# Shaping a nanobody to a C40 family peptidase

A tyrosine on a loop of a C40 family peptidase from the Burkholderia cepacia complex lay at the centre of the site considered here, touched by all three CDRs of a 126-residue nanobody. The structures and outcomes below were all computed, and none of these nanobodies was made or measured.

Target sequence: MDEQIGDESSLSSESNTPIAVESTLERLRSEALRLIGVHYRYGGTTPQTGFDCSGLVLYVLHHTTTLYVGRTAASMATEGRRVQRAELRVGDLVFFNTRGKVYSHVGIYLGGGQFIHSPSAGGRVRVEDLDDAYWHARYSGARRLIL

Starting nanobody: EVQLVESGGGLVQAGDSLRLSCTASGRTSSIYLTAWFRQAPGKEREFVSVIVRIIDSTDYADSVRGRFSISADSAKNTVYLQMNSLKPEDTAVYYCAVHTKGGVVQRGAPGAYDHWGQGTQVTVSS

Structure prediction before any mutation:
């Protein structure tokens, strides 16, 4: 009893035209930037409570797309289409290995080599560069959920 | 492991309101999405509304936006669909559905939902 699971139709959006996708990505970028300065909070998923890394991603995607995404960076890292560094686009999820665990941290690519994230306790939502030595060394890959 | 029971359907006239209820039992702590779908005779099951439980965010199909409202009472494990300004085109069997598996799904796709209620009939006469 072996079942192959590869139905990608469940990830498709009903409004997945090129114009609709571009509009969604613009809203996503705007929503993410609006959240700069929100405090980091372990387990947090709203601006009022604060965000952890995946809580920020979950919030932005839920408010700008028709997607539901799971709660953790690790679960997000197994979803969607794998994207090479050179092909990154606004809205792609970027993953990092922090504290010795792969896919332990996630942010949202904003274009221009930049990503937004909620970094860690004591920090605030902010934009950083993928080429910064710290993040470059920890980069673990990217996923595209908005097709 | 999760069971859903819809109630509140019935026969009403155009312009009337109804409130549907979906009460969950079993492993309700794993419910990430609760949605309403509807199916009219001879038509495909279509998305009506969803509430994203962990951020208490809602969304609606364009055909019902502004007329229908989804809400949750976590203490009662119940999600409501308030349907105002009903039209004959709203006539359908209404289904409650939940997503419990996590991962990435399209909130409006029936395939995203792993548990379904039995449905409740809503009939709107002109």

Numbering runs sequentially along each chain and follows no antibody scheme. The target's tyrosine, Y68, was met by the nanobody's Y32 and L33 from CDR1, V52 from CDR2, and H99, V105 and R107 from CDR3. CDR3 also followed the target loop around Y68, while CDR2 reached the helix carrying L58 and H62.

Every mutation was made in the nanobody. Each mutant was built from and compared with the reference, meaning the best design up to that point.

## 1. V104L

V104L, in CDR3, was predicted to be advantageous and became the reference. Valine had lain against the target's L11, L67, V69, E79 and L145. Leucine gave up L11, kept the others and added a hydrogen bond from its backbone to E79. Its longer side chain probably fitted this largely hydrophobic patch better.

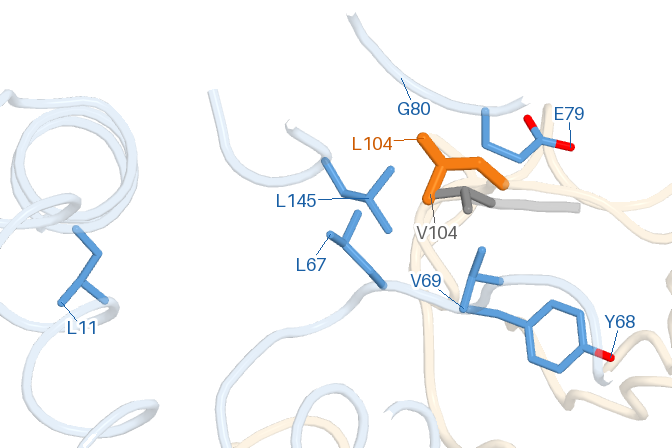
V104L beside target L67, V69, E79 and L145, with the old side chain in gray, the new one in orange and the target's residues in blue. These views use one predicted model apiece and draw its polar contacts as dashes; the text goes by what most predictions agree on, which may be fewer bonds.

## 2. I55L and A109R

Together, I55L in CDR2 and A109R in CDR3 were predicted to be advantageous, and both were carried forward. Leucine met the same target residues as isoleucine, T45, L58 and H62, while neither residue at 109 made a lasting contact. The nanobody shifted, drawing its R107 out of close packing with target L67 and Y68. These contacts did not explain the gain or assign it to either mutation.

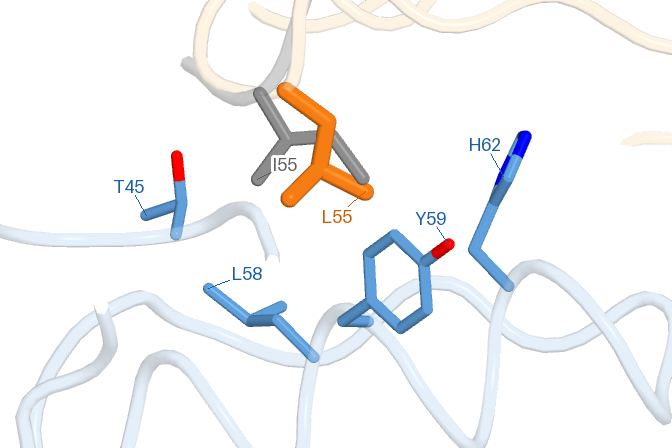
I55L with target T45, L58, Y59 and H62.

## 3. H99P and L104V

The prediction for H99P with L104V, both in CDR3, was severely damaging. H99 had touched target Y68 and L104 had occupied the hydrophobic patch, but the mutant could not be placed reliably. Valine at 104 had supported an interface in the starting design, so suspicion fell on proline, which removes the imidazole ring and constrains the backbone.

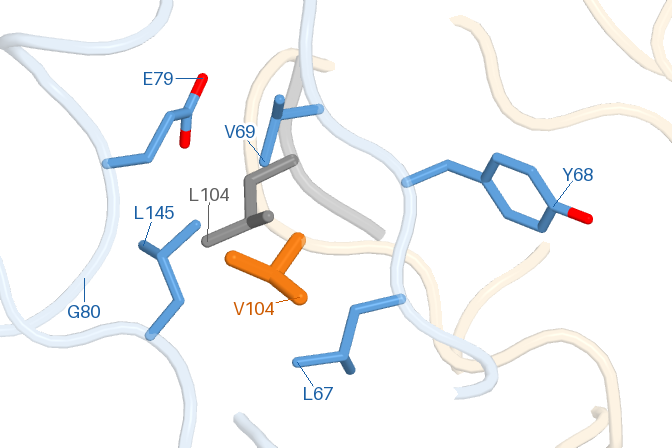
L104V with target L67, V69, E79 and L145.

## 4. L33I

L33I, in CDR1, was predicted to be highly damaging. Leucine had rested against target Y68, and with its isomer no dependable binding arrangement emerged. Isoleucine branches closer to the backbone, suggesting that shape mattered here as well as hydrophobicity.

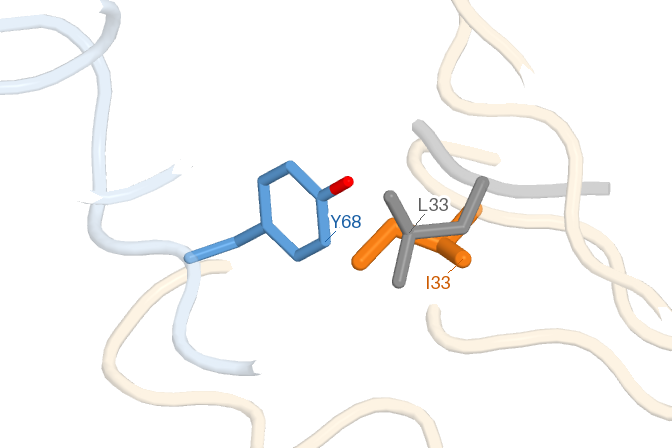
L33I beside target Y68.

## 5. V105Y and R107N

Combining V105Y and R107N in CDR3 was predicted to be very damaging. V105 had touched target Y68 and bonded to it backbone to backbone. R107 had formed hydrogen bonds with the backbone of target H62, T65, T66 and L67. The mutant's position was uncertain; the bulk of tyrosine, the short reach of asparagine, or both could have been responsible.

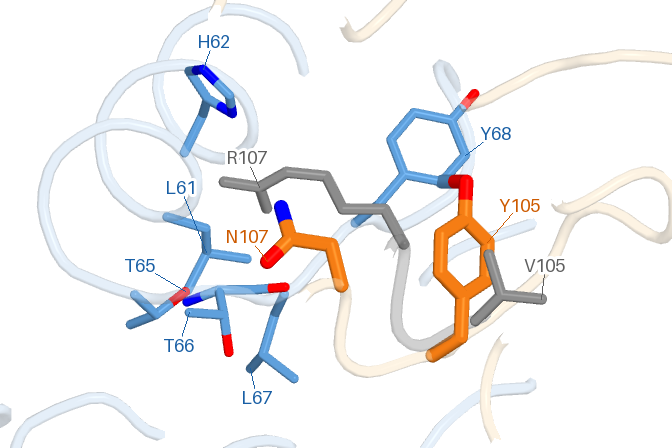
V105Y and R107N with target H62, T65, T66, L67 and Y68.

## 6. R107L

On its own, R107L in CDR3 was predicted to be damaging. The nanobody moved, and leucine lay against target T66 and Y68. The main-chain bond with T66 survived, but the bonds to the backbone of H62, T65 and L67 disappeared. Arginine's guanidinium group can donate hydrogen bonds to several carbonyl oxygens at once, and leucine's inability to do so probably accounted for the loss.

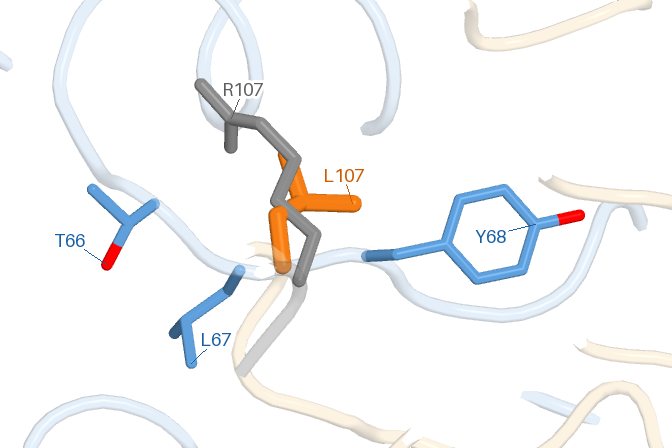
R107L with target T66, L67 and Y68, the old binder laid onto the new pose.

## 7. V105Q

A damaging effect was predicted for V105Q, in CDR3. Glutamine kept the backbone bond with target Y68 but lost valine's packing against that residue. As the nanobody shifted, its L104 also parted from target V69. A compact nonpolar side chain apparently sat better beside the tyrosine than a flexible polar one.

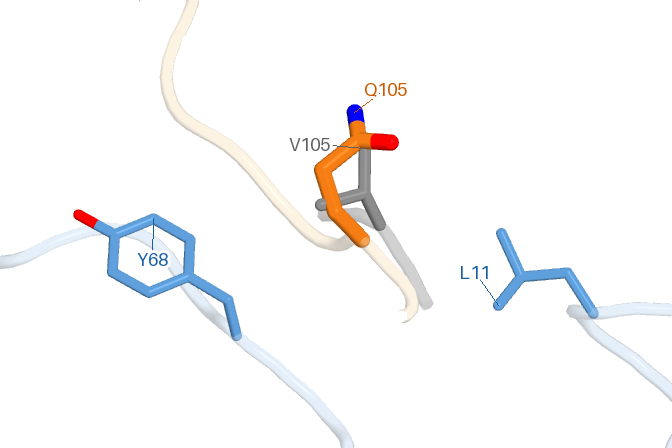
V105Q with target L11 and Y68.

## 8. G102L and R107K

The CDR3 pair G102L and R107K was predicted to be damaging. Glycine had only grazed target Y68 and G70, and leucine found no steady partner. Lysine bonded to H62, kept the main-chain bond with T66 and lay along T66, L67 and Y68, but lacked arginine's bonds to the T65 and L67 backbone.

In the shifted complex, nanobody L55 reached target Y59 and nanobody S57 bonded to H62, without making up the deficit. Positive charge alone seemed insufficient at 107, although G102L may have shared the blame.

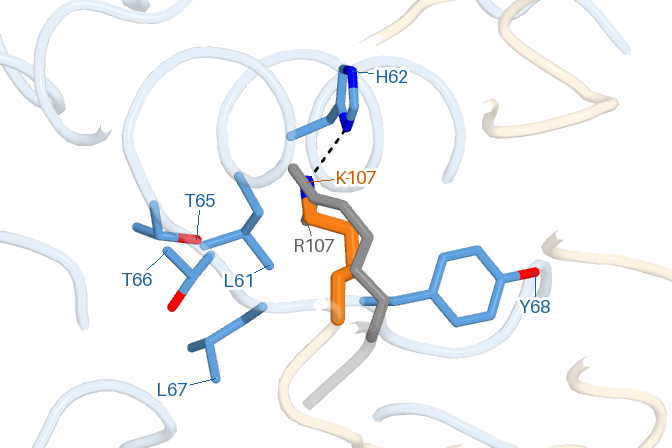
R107K with target H62, T65, T66, L67 and Y68.

## 9. L33F and G103L

L33F in CDR1 with G103L in CDR3 was predicted to be severely damaging. L33 had adjoined target Y68, and G103 had brushed Y68 and E79. No convincing complex was obtained for the mutant. Both mutations added bulk near the tyrosine, so crowding was plausible, though neither was isolated.

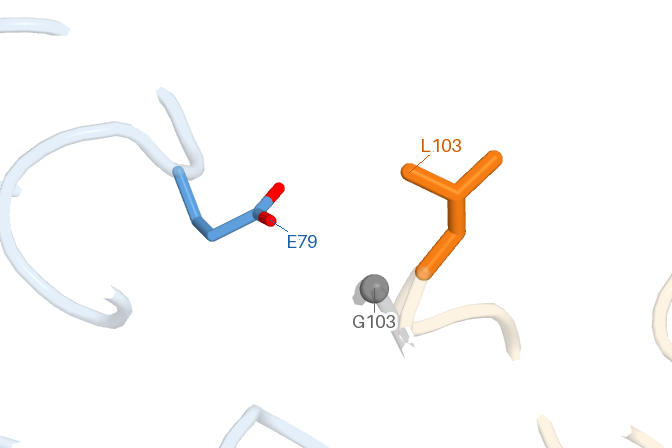
G103L beside target E79, the mutant laid onto the earlier design's pose.

## 10. L104K

For L104K, in CDR3, the predicted effect was strongly damaging. Leucine had nestled among target L67, V69, E79 and L145, whereas the lysine mutant had no well-defined placement. Although E79 offered an opposite charge, burying an amino group among the hydrophobic neighbours was probably too costly.

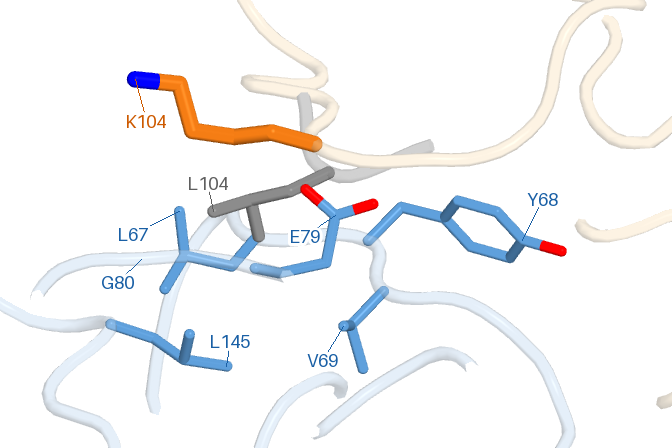
L104K with target L67, V69, E79 and L145, the mutant laid onto the earlier design's pose.

## 11. V52H

V52H, in CDR2, was predicted to be highly damaging. Valine had pressed against target Y68, and histidine left the docking unresolved. A larger, polar ring may have been a poor fit for this space beside the tyrosine.

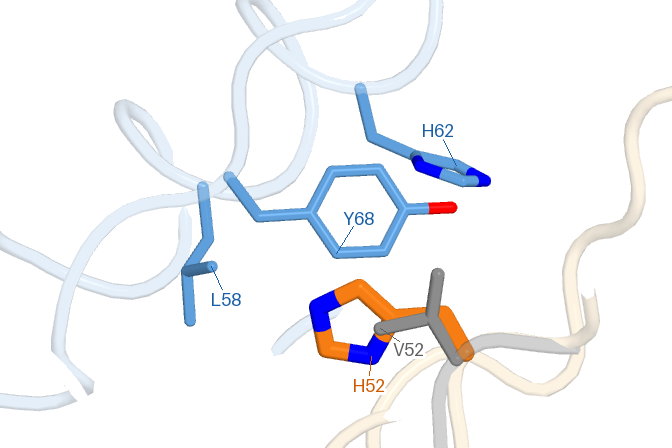
V52H with target L58, H62 and Y68.

## 12. V52E and L55M

Pairing V52E with L55M in CDR2 gave a very damaging prediction. V52 had touched target Y68, and L55 had covered T45, L58 and H62, but the mutant yielded no trustworthy interface. Methionine is a fairly conservative replacement, so the charged glutamate was the likelier cause, in keeping with V52H.

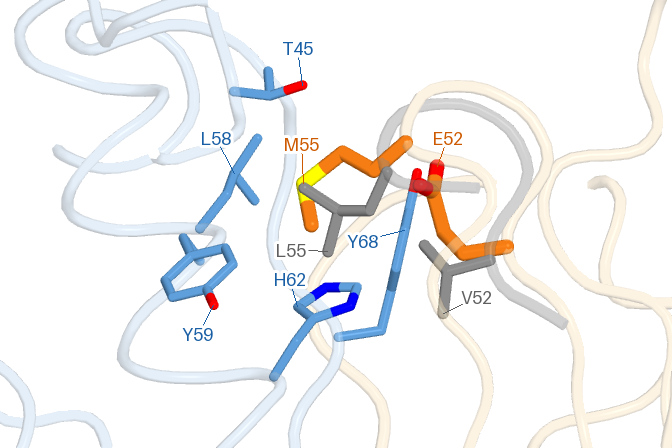
V52E and L55M with target T45, L58, H62 and Y68.

## 13. L104F and R107F

Two phenylalanines in CDR3, L104F and R107F, were predicted to be severely damaging. They replaced both the leucine in the target's hydrophobic patch and the arginine bonded to its backbone, and the mutant's position could not be established. Phenylalanine cannot supply arginine's side-chain hydrogen bonds, so the result did not show whether a ring alone would fit at 104.

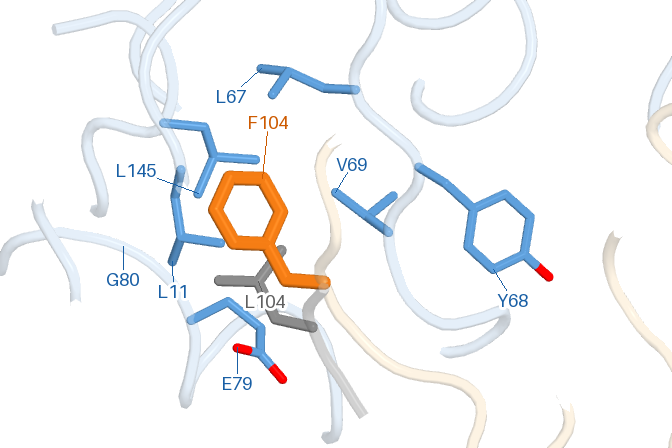
L104F with target L67, V69, E79 and L145.

## 14. V105Q and G108L

V105Q with G108L, both in CDR3, was predicted to be damaging. Glutamine again kept its backbone bond with target Y68 while losing the packing. Leucine lay against target T66, which glycine had scarcely reached, and nanobody S57 gained a bond to H62. Since V105Q had been unfavorable alone, the result showed only that G108L did not rescue it.

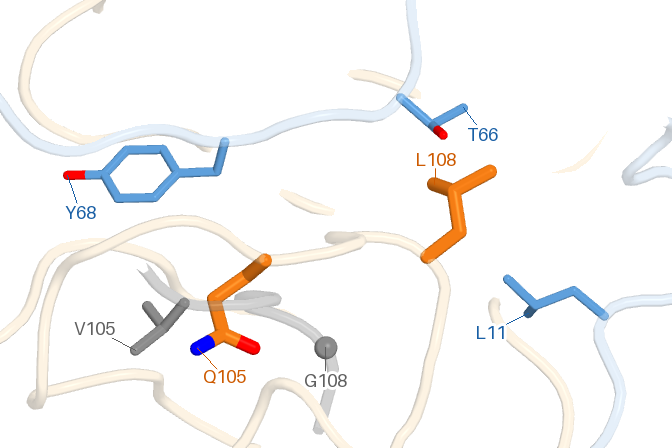
V105Q and G108L with target L11, T66 and Y68.

## 15. Q106D and G108R

Q106D with G108R, in CDR3, was predicted to be highly advantageous, and this mutant became the reference. Aspartate kept glutamine's hydrogen bond to target T66 but no longer touched L67. Arginine turned glycine's glancing approach to T66 into close contact.

A carboxylate is a good hydrogen-bond acceptor, and replacing glycine may have steadied the loop. The modest contact changes did not fully explain so large a gain, and the two contributions could not be separated.

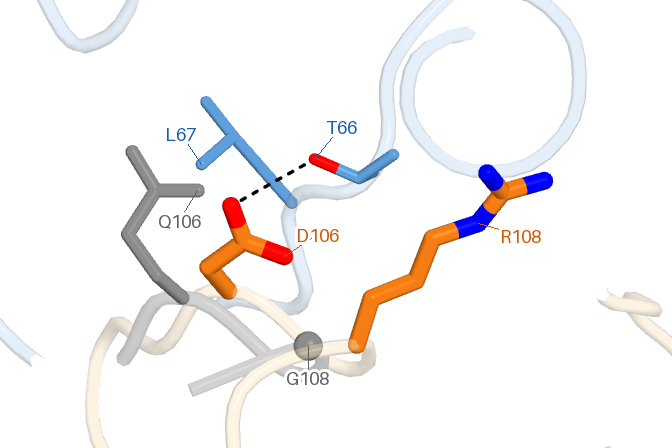
Q106D and G108R with target T66 and L67.

## 16. I54V and S57A

The CDR2 mutations I54V and S57A were jointly predicted to be advantageous, and both were kept. Valine preserved isoleucine's backbone bond to target T45 and its contact with R71, but no longer reached L58. Alanine rested against H62, as serine had. Smaller side chains may have let CDR2 settle against the helix, although the contacts gave no clear reason.

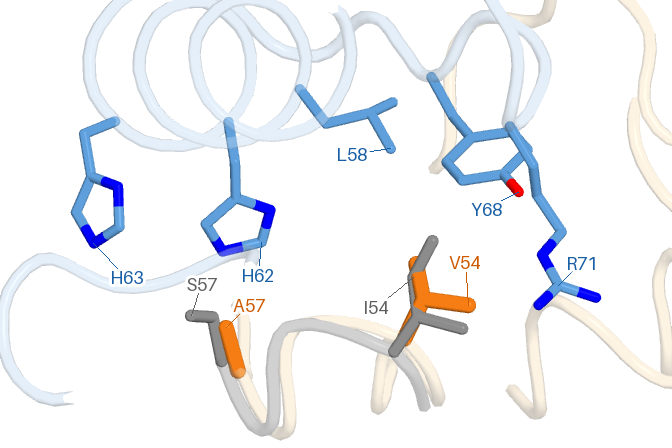
I54V and S57A with target L58, H62 and R71.

## The final design

Mutant 16 was the best overall. It carried I54V, L55 from I55L, S57A, V104L, Q106D, G108R and A109R, and was predicted to be highly advantageous relative to the start, with a confidently modelled interface.

Final nanobody: EVQLVESGGGLVQAGDSLRLSCTASGRTSSIYLTAWFRQAPGKEREFVSVIVRVLDATDYADSVRGRFSISADSAKNTVYLQMNSLKPEDTAVYYCAVHTKGGLVDRRRPGAYDHWGQGTQVTVSS

In this model, CDR3 also engaged the target's N-terminal loop. The nanobody's D106 and G111 formed backbone bonds with target S10 and S9, respectively, and its R109 lay against L11 and S12.

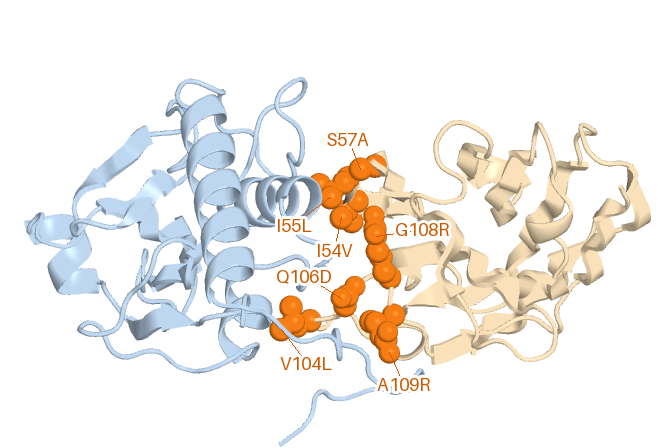
The whole final complex, with the target in pale blue, the nanobody in pale orange and the side chains that differ from the start as orange spheres.

## What this target wants from a binder

The predictions favored a close, largely nonpolar enclosure for target Y68, formed by the nanobody's Y32, L33, V52, H99 and V105. At 104 they favored leucine for the patch of target L67, V69 and L145. At 107 they favored arginine, whose reach and hydrogen-bond donors suited the target backbone around H62 and T65.

Around this core, the preferred residues came as pairs: D106 with R108 beside target T66, V54 with A57 near target R71 and H62, and L55, against the target helix, with R109.

The single mutations argued against isoleucine at 33, histidine at 52, lysine at 104, glutamine at 105 and leucine at 107. Proline at 99, glutamate at 52 and bulky replacements for G102 and G103 were also suspect, though tried only in combination.